# Antibody Fv design against a bacterial molybdopterin synthase sulfur carrier subunit

Target sequence: MPNKLKIQYFALLREQRGLDEETVETKAATAEQLYEELVQKHGFGLPTSSLKVAVNDDFADWNAPLNDGDNVVFIPPVAGG

Starting Fv, heavy chain (HC) and light chain (LC): VH: EVQLEQSGAELMKPGASVKISCKATGYLDPFLNIEWIKQRPGHSLEWIGEIFQAFGETYYNEKVKGKVTFTADASSNTAYMQLSSLTSEDSAVYYCARSFLSVNYWGQGTTLTVSS VL: DIELTQSPATLSVTPGDSVSLSCRASQSVIKNLHWYQQKSHESPRLLIKYASKLVSGIPSRFSGSGSGTDFTLSINSVETEDFGVYFCQQRQHGTGTFGGGTKLDIK

In silico complex, binder last:
Amino acid sequence: MPNKLKIQYFALLREQRGLDEETVETKAATAEQLYEELVQKHGFGLPTSSLKVAVNDDFADWNAPLNDGDNVVFIPPVAGG
Amino acid sequence: EVQLEQSGAELMKPGASVKISCKATGYLDPFLNIEWIKQRPGHSLEWIGEIFQAFGETYYNEKVKGKVTFTADASSNTAYMQLSSLTSEDSAVYYCARSFLSVNYWGQGTTLTVSS
Amino acid sequence: DIELTQSPATLSVTPGDSVSLSCRASQSVIKNLHWYQQKSHESPRLLIKYASKLVSGIPSRFSGSGSGTDFTLSINSVETEDFGVYFCQQRQHGTGTFGGGTKLDIK
């Protein structure tokens, strides 16, 4: 059964997607599977090795399981400090 | 632990401008996001907007467009909210908050009173 | 756009009572619904995130349930430090709307 997820995008990912956020239905079971699906759909240029992911406001491993209603945030590299 | 320290209370005349600061201290990156929330006495909380300084991105509630400007200074870990053309409806407590990255922290609030 | 309706507006109880506070959304927020406590002259404190996830450091007498449009915050055996106003917030749509609050008073 597909999960309905909210996804937030920043920086290059936002530019490449054309949205700052969206809700998607997906059978992706993990954050990595979700990101791979989105890469294929939208042509994102950043690899997972250059990103961090947060699920429901917590940093998560890329193999973190996703549940219906989760909020997933992909965090690109932060410039400067 | 992260703490958010806001600037002190302000008493202002209608038509003036004011700038409220929110300084983050502690071990986390305080500039991933800073949100701003308004609360008039006896009323609920009203989201004003947020700044993601590290990405150069700001988001505002449509109701405050043109009234509010967010800025930040990464060197001092401080976010700012400027309110312009003050009216009595701007009298409120203003909070900064960080609700991202495993923690939820709120500043102590800054009371703004606009009186003629 | 989204309205959150909290009920009751005020709830008067004796310490030791168990209570439930309601938040209803005008459209589905799935589980992106969060509960805050605000004591007099203090900033809000997050209690529950994503409908049912208890925040670290919050006593286990607090719990949340619901999905879609109907949500409940429960306090099992209210303590004197629990009196204050409770707000719900949705973050699924747009600007992140807050409800009008439920005041929990001592009887």

The site on this sulfur carrier subunit includes a hydrophobic patch (Phe10, Ala11, Val73, Ile75, Pro76, Val78), a polar loop (Asn56, Asp57, Asp58) followed by Phe59, and charged residues such as Lys4, Lys6, Arg14 and Asp70. Initially the HC covers the hydrophobic patch, the LC lies near the lysines, and both reach the polar loop.

Antibody residues are tagged HC or LC and numbered sequentially along each chain, while untagged residues belong to the target. All structures and binding changes here are computed predictions, not laboratory measurements. Each step modifies the current lead, at first the starting Fv, and is compared with it.

## 1. HC 54, LC 30 and LC 52

With HC p.Ala54Gly, LC p.Ile30Gly and LC p.Ser52Thr, the modelled interaction gets weaker. LC Ile30 rests against Lys4 and Gly69, which glycine cannot reach, and neighboring LC Lys31 loses its salt bridge to Asp70. HC Gly54 trades contact with Val78 for a backbone hydrogen bond to Ala79, while LC 52 stays off the target. Lost side-chain packing is a plausible cost.

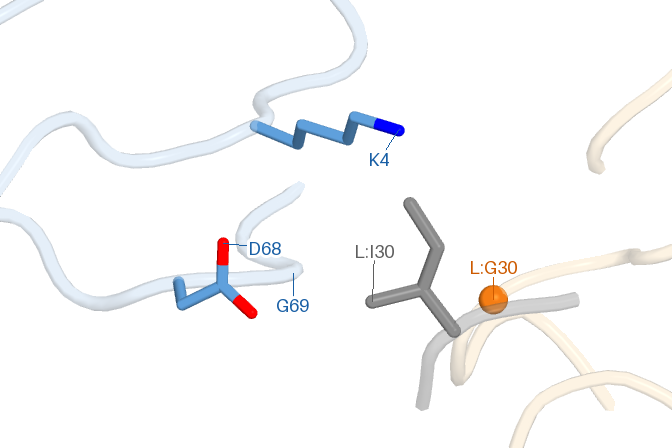
LC p.Ile30Gly near Lys4, Asp68 and Gly69, with the old side chain in gray, the new residue in orange and target residues in blue. Dashes in these pictures mark polar contacts in a single prediction; only those that persist from model to model count as bonds in the text.

## 2. HC 32 and LC 50

HC p.Leu32Val with LC p.Tyr50Val is computed to be strongly unfavorable. LC Tyr50 lies across Asn56, Asp57 and Asn71 and hydrogen-bonds to Asp57, whereas the short, nonpolar valine reaches only Asn56. HC 32 makes no lasting contact either way, so the missing tyrosine is the likelier cause.

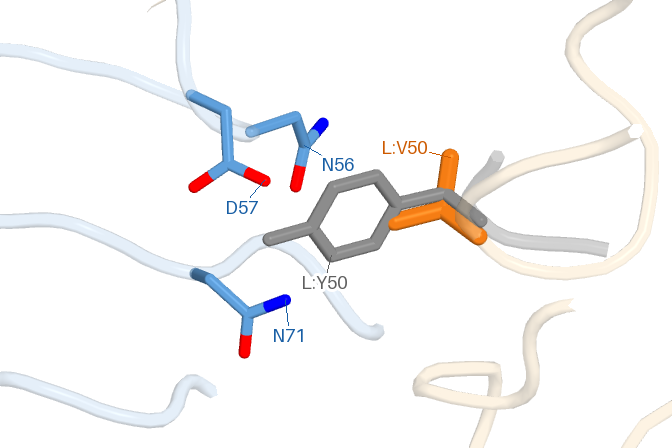
LC p.Tyr50Val beside Asn56, Asp57 and Asn71.

## 3. HC 59 and HC 102

The swaps HC p.Tyr59Leu and HC p.Ser102Ile weaken the modelled interaction. HC Ser102 hydrogen-bonds to Asp58 and pairs backbone to backbone with Asp57, but isoleucine only grazes Asp57. HC Leu59 also gives up the tyrosine's contact with Asp20. Either loss could matter, as both put a purely hydrophobic side chain near acidic residues.

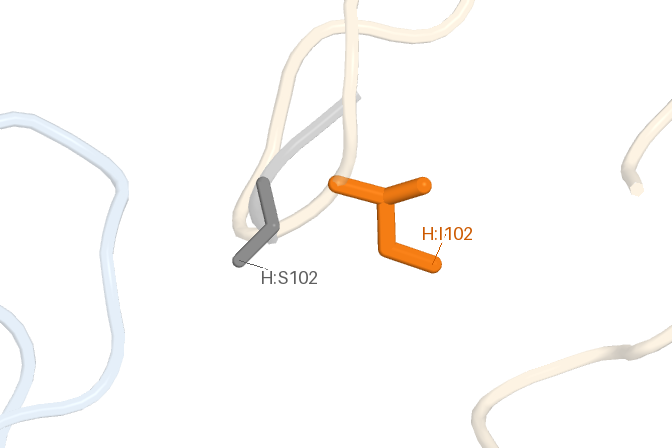
HC p.Ser102Ile, with the old binder superposed on the new pose and no target residue near enough to draw.

## 4. LC 92 and LC 93

After LC p.Gln92Met and LC p.His93Gln, the modelled interaction gets stronger, and this design becomes the current lead. LC Gln92 only brushes Lys6 and Thr23, while methionine settles against Lys6, probably along its hydrocarbon stem. LC Gln93 comes lightly within reach of Lys6 and Glu21, and the LC Gly94 backbone gains a hydrogen bond to Glu21. Together these suggest a closer fit of CDR-L3.

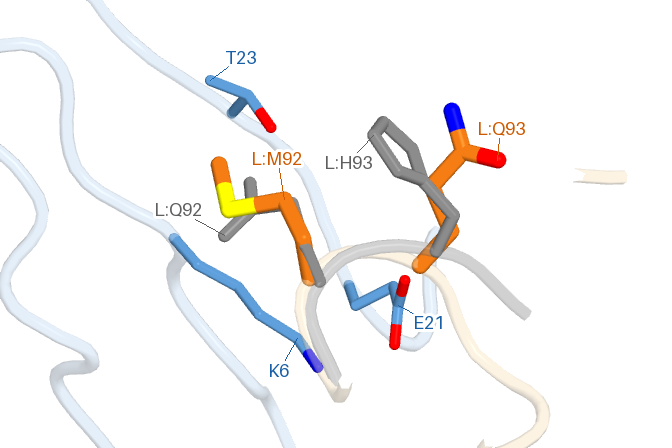
LC p.Gln92Met and p.His93Gln with Lys6, Glu21 and Thr23.

## 5. HC 52 and LC 50

Combining HC p.Phe52Ser and LC p.Tyr50Ser makes the modelled interaction much weaker. LC Ser50 retains only a faint touch on Asn56, and LC Lys31 loses Gly69 and Asp70. HC Ser52 still meets Phe10, but has no ring to offer it. New contacts from HC Glu50 and HC Tyr59 apparently cannot replace two aromatic side chains.

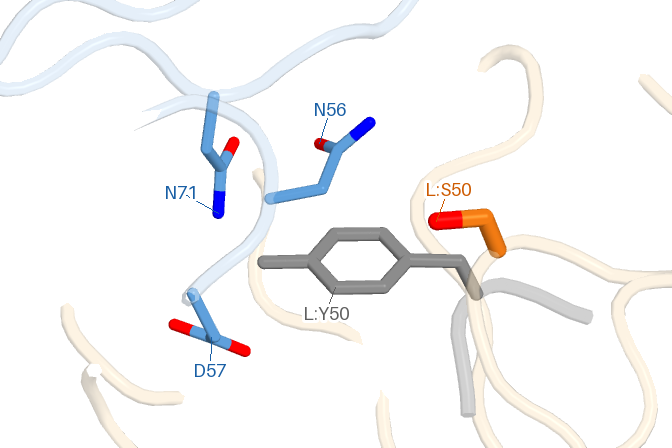
LC p.Tyr50Ser with Asn56, Asp57 and Asn71.

## 6. HC 54, HC 57 and LC 50

The trio HC p.Ala54Ile, HC p.Glu57Phe and LC p.Tyr50Gln is computed to be highly unfavorable. The complex cannot be placed reliably, so its new contacts are unknown. In the current lead, HC Ala54 touches Val78, HC Glu57 forms a salt bridge with Arg14 and a hydrogen bond to the Ala11 backbone, and LC Tyr50 covers the polar loop. Phenylalanine can make neither glutamate bond, though no single swap can be blamed.

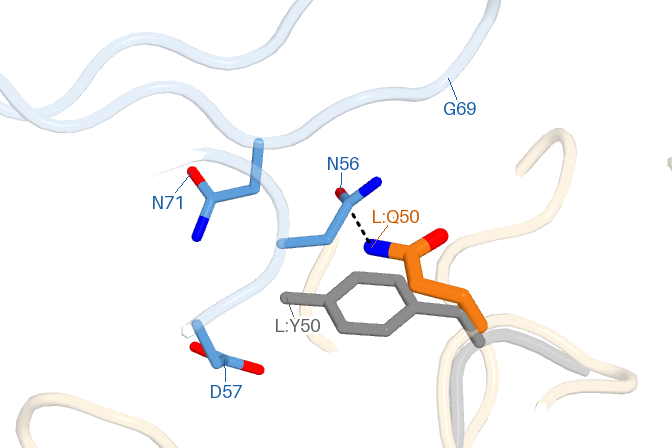
LC p.Tyr50Gln near Asn56, Asp57, Gly69 and Asn71.

## 7. HC 99 and LC 30

HC p.Ser99Asn and LC p.Ile30Glu leave the modelled interaction far weaker. LC Ile30 touches Lys4, Asp68 and Gly69. Glutamate gains a salt bridge to Lys4 but sits close to the like-charged Asp68, so this mixed-charge spot may suit a neutral residue better. HC Asn99 also loses the serine's marginal contact with Asp57.

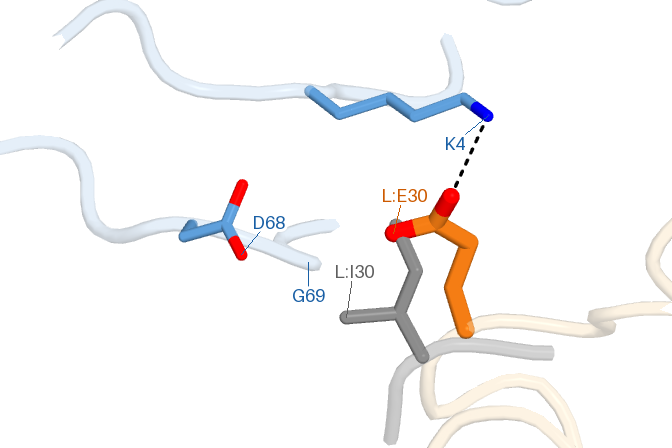
LC p.Ile30Glu with Lys4, Asp68 and Gly69.

## 8. HC 32, HC 34 and HC 55

The set HC p.Leu32Glu, HC p.Ile34Ser and HC p.Phe55Tyr is computed to be favorable and is carried forward. HC Tyr55 keeps the ring contacts with Phe10, Ala11, Pro76 and Val78 and adds a hydrogen bond to the Pro76 backbone. That bond is the most visible explanation, although the two CDR-H1 swaps, both off the target, could act indirectly.

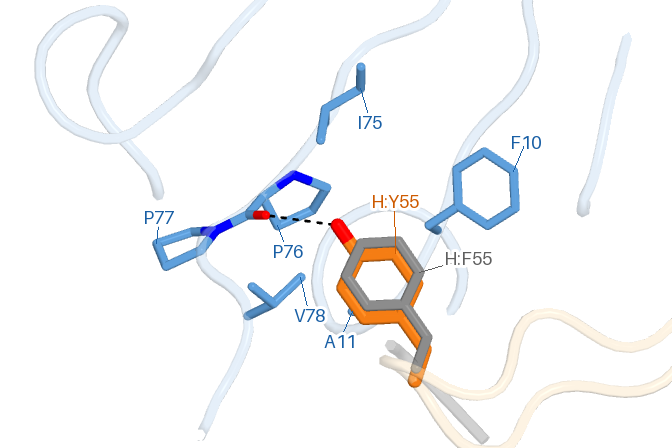
HC p.Phe55Tyr among Phe10, Ala11, Ile75, Pro76, Pro77 and Val78.

## 9. LC 31 and LC 49

The modelled interaction gets much weaker with LC p.Lys31Gln and LC p.Lys49Leu. LC Gln31 still touches Gly69 but cannot keep the salt bridge to Asp70. In the framework, LC Leu49 drops the lysine's light contacts with Asn56 and Asp57. Removing two positive charges from an acidic surface probably accounts for the decline.

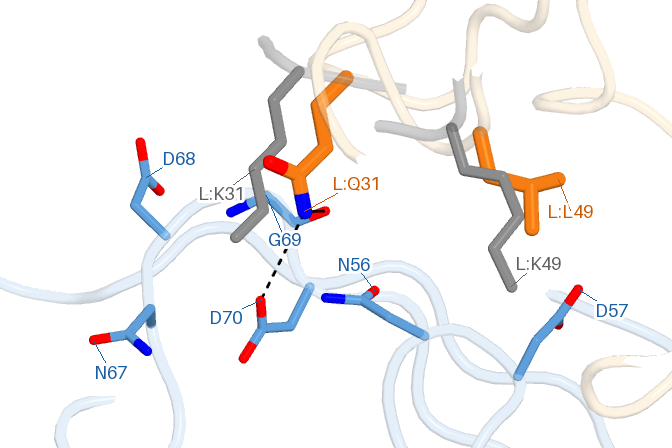
LC p.Lys31Gln and p.Lys49Leu with Asn56, Asp57, Asn67, Asp68, Gly69 and Asp70.

## 10. HC 29, HC 57 and LC 49

Together, HC p.Asp29Ser, HC p.Glu57Lys and LC p.Lys49Pro are computed to be very unfavorable. HC Lys57 loses the glutamate's contacts with Phe10, Ala11 and Arg14, as might be expected of a positive charge facing arginine. HC Tyr55 also lets go of Pro76. The other two swaps remove light contacts, with Phe59 and the polar loop respectively, and proline may strain the framework.

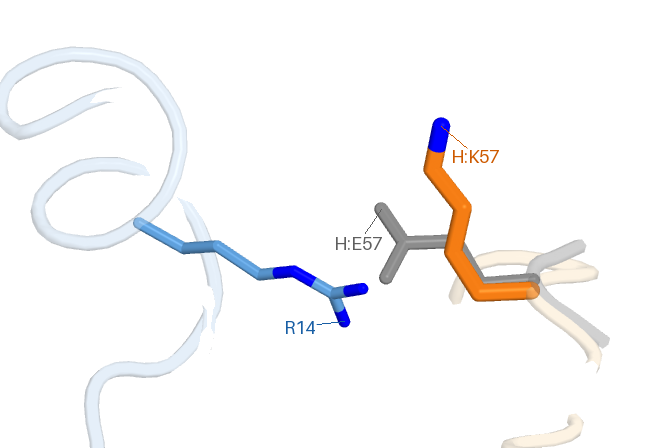
HC p.Glu57Lys and Arg14, with the old binder superposed on the new pose.

## 11. HC 55 and LC 92

Restoring two starting residues through HC p.Tyr55Phe and LC p.Met92Gln weakens the modelled interaction. HC Phe55 keeps the ring contacts but has no hydroxyl for the Pro76 backbone. LC Gln92 replaces methionine's loose contacts with a hydrogen bond to Thr23, and HC Ser102 loses hydrogen bonds to Asp57 and Asp58. The result fits a useful role for the hydroxyl without isolating it.

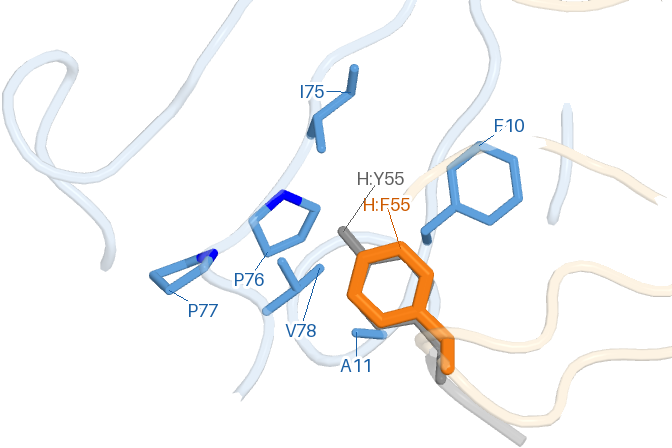
HC p.Tyr55Phe beside Phe10, Ala11, Ile75, Pro76, Pro77 and Val78.

## 12. HC 59 and LC 50

With HC p.Tyr59Ile and LC p.Tyr50Glu, the modelled interaction becomes far weaker. LC Glu50 holds only Asn56, losing Asp57 and Asn71, and brings negative charge toward an acidic loop. HC Ile59 merely skims Gln8 and Asp20, where tyrosine lies against Arg14 and Asp20. Both sites seem to benefit from a broad ring with a polar tip.

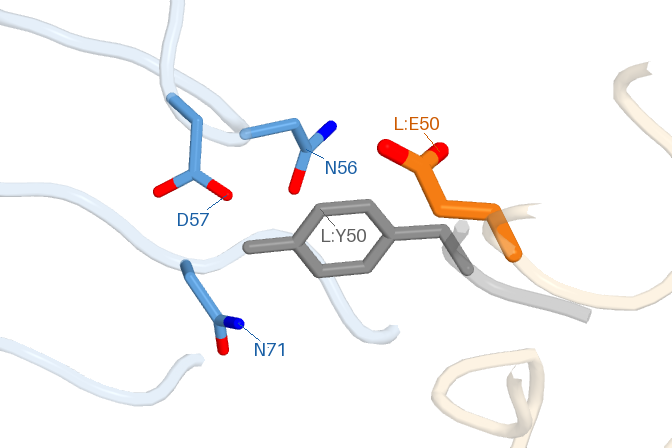
LC p.Tyr50Glu next to Asn56, Asp57 and Asn71.

## 13. HC 52, HC 101 and LC 30

HC p.Phe52Ser, HC p.Leu101Phe and LC p.Ile30Pro are computed to be strongly unfavorable as a group. HC Ser52 has only slight contact with Phe10. HC Phe101 keeps Phe59, exchanges Ile75 for target Ala54, and bonds to the Asp57 backbone, while LC Pro30 retains isoleucine's partners. Several LC hydrogen bonds appear, so the contacts explain the large drop only partly; the missing HC Phe52 ring is one suspect.

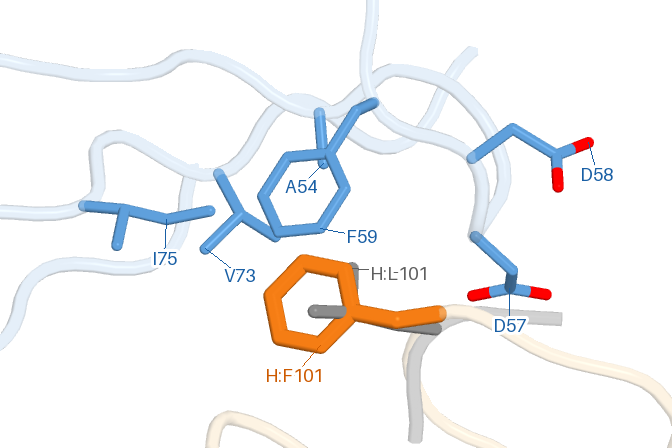
HC p.Leu101Phe with target Ala54, Asp57, Asp58, Phe59, Val73 and Ile75.

## 14. HC 103 and LC 94

The pair HC p.Val103Pro and LC p.Gly94Ser strengthens the modelled interaction and gives a new current lead. HC 103 stays off the target, and LC Ser94 keeps glycine's backbone hydrogen bond to Glu21. HC Leu101 loses Ile75, and HC Ser102 loses hydrogen bonds to Asp57 and Asp58. The contacts do not explain the gain, although both swaps could stiffen their loops.

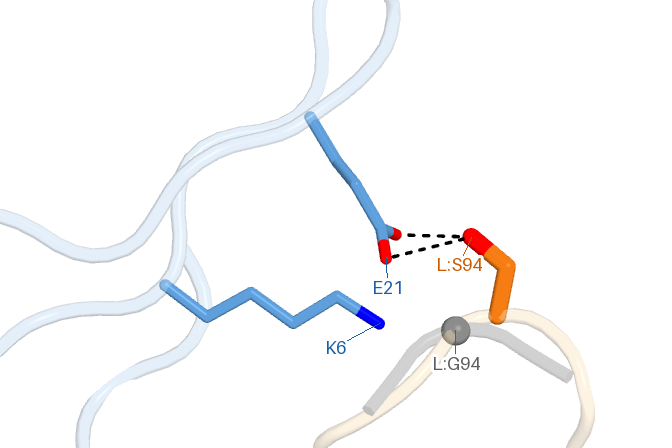
LC p.Gly94Ser with Lys6 and Glu21.

## 15. HC 32 and LC 93

HC p.Glu32Ala and LC p.Gln93Asn leave the modelled interaction essentially unchanged, and the current lead stays. HC 32 remains away from the target, and LC Asn93 brushes Lys6 and Glu21 as glutamine does. LC Ser94 loses its bond to Glu21, while the backbone bond to Asp57 shifts from HC Ser102 to HC Leu101. Both swapped positions appear to tolerate some variation.

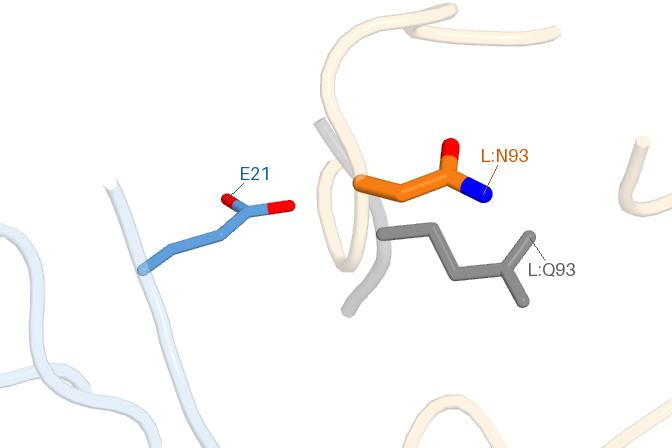
LC p.Gln93Asn near Glu21.

## 16. HC 55 and HC 101

Under HC p.Tyr55Ser and HC p.Leu101Ile, the modelled interaction gets much weaker. HC Ser55 loses Phe10, Ala11 and Pro76, including the hydrogen bond, presumably because its hydroxyl lacks the ring's reach. HC Ile101 keeps Phe59 and adds Ile75, though HC Ser102 loses its backbone bond to Asp57. The missing tyrosine is the likelier main cause.

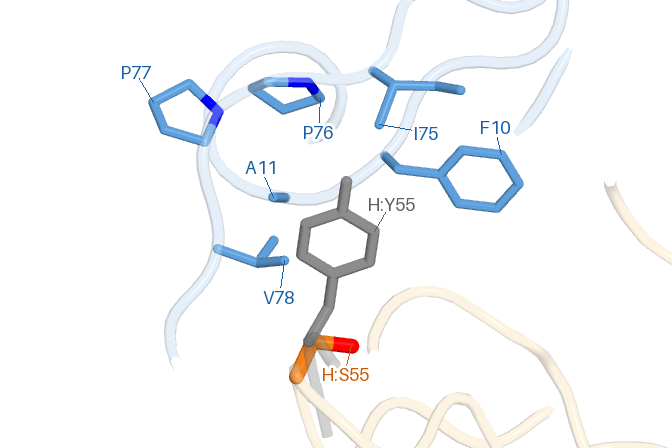
HC p.Tyr55Ser with Phe10, Ala11, Ile75, Pro76, Pro77 and Val78.

## The final design

The best design comes from step 14 and carries HC p.Leu32Glu, p.Ile34Ser, p.Phe55Tyr and p.Val103Pro, plus LC p.Gln92Met, p.His93Gln and p.Gly94Ser. Its interface is modelled with confidence, and its predicted interaction is far stronger than the starting Fv's.

Final sequences: VH: EVQLEQSGAELMKPGASVKISCKATGYLDPFENSEWIKQRPGHSLEWIGEIFQAYGETYYNEKVKGKVTFTADASSNTAYMQLSSLTSEDSAVYYCARSFLSPNYWGQGTTLTVSS VL: DIELTQSPATLSVTPGDSVSLSCRASQSVIKNLHWYQQKSHESPRLLIKYASKLVSGIPSRFSGSGSGTDFTLSINSVETEDFGVYFCQQRMQSTGTFGGGTKLDIK

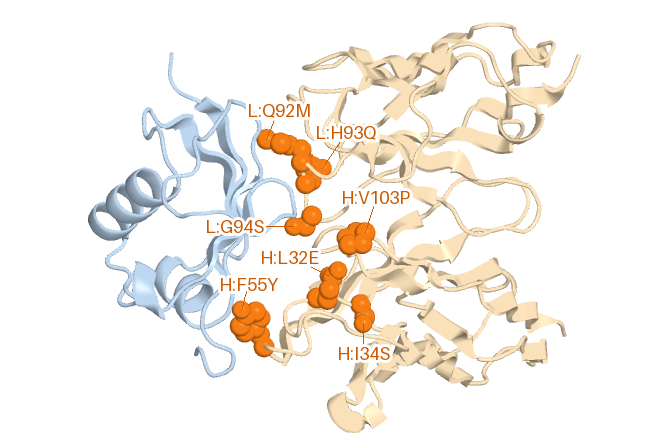
The whole final complex, with the target in pale blue, the binder in pale orange and side chains that differ from the start as orange spheres.

## What this target wants

Because swaps always come in groups, preferences at single positions are inferences. The predictions favor aromatic cover for the hydrophobic patch: HC Phe52 and HC Phe100 at Phe10, HC Phe31 at Ile75 and Val78, and HC Tyr55 with its hydroxyl reaching the Pro76 backbone. Nearby, they favor acidic HC Glu57 opposite Arg14, and HC Tyr59 across Arg14 and Asp20.

At the polar loop they favor LC Tyr50, since every design replacing it is predicted to be far weaker, along with small, polar HC Ser102 and hydrophobic HC Leu101 against Phe59. Lysines at LC 31 and LC 49 suit the acidic surroundings, LC Ile30 suits the mixed charges of Lys4 and Asp68, and the Met-Gln-Ser stretch at LC 92–94 is favored beside Lys6 and Glu21.

The predictions argue against shrinking the interface aromatics, stripping the LC lysines, or placing like charges near Arg14, Asp57 or Asp68.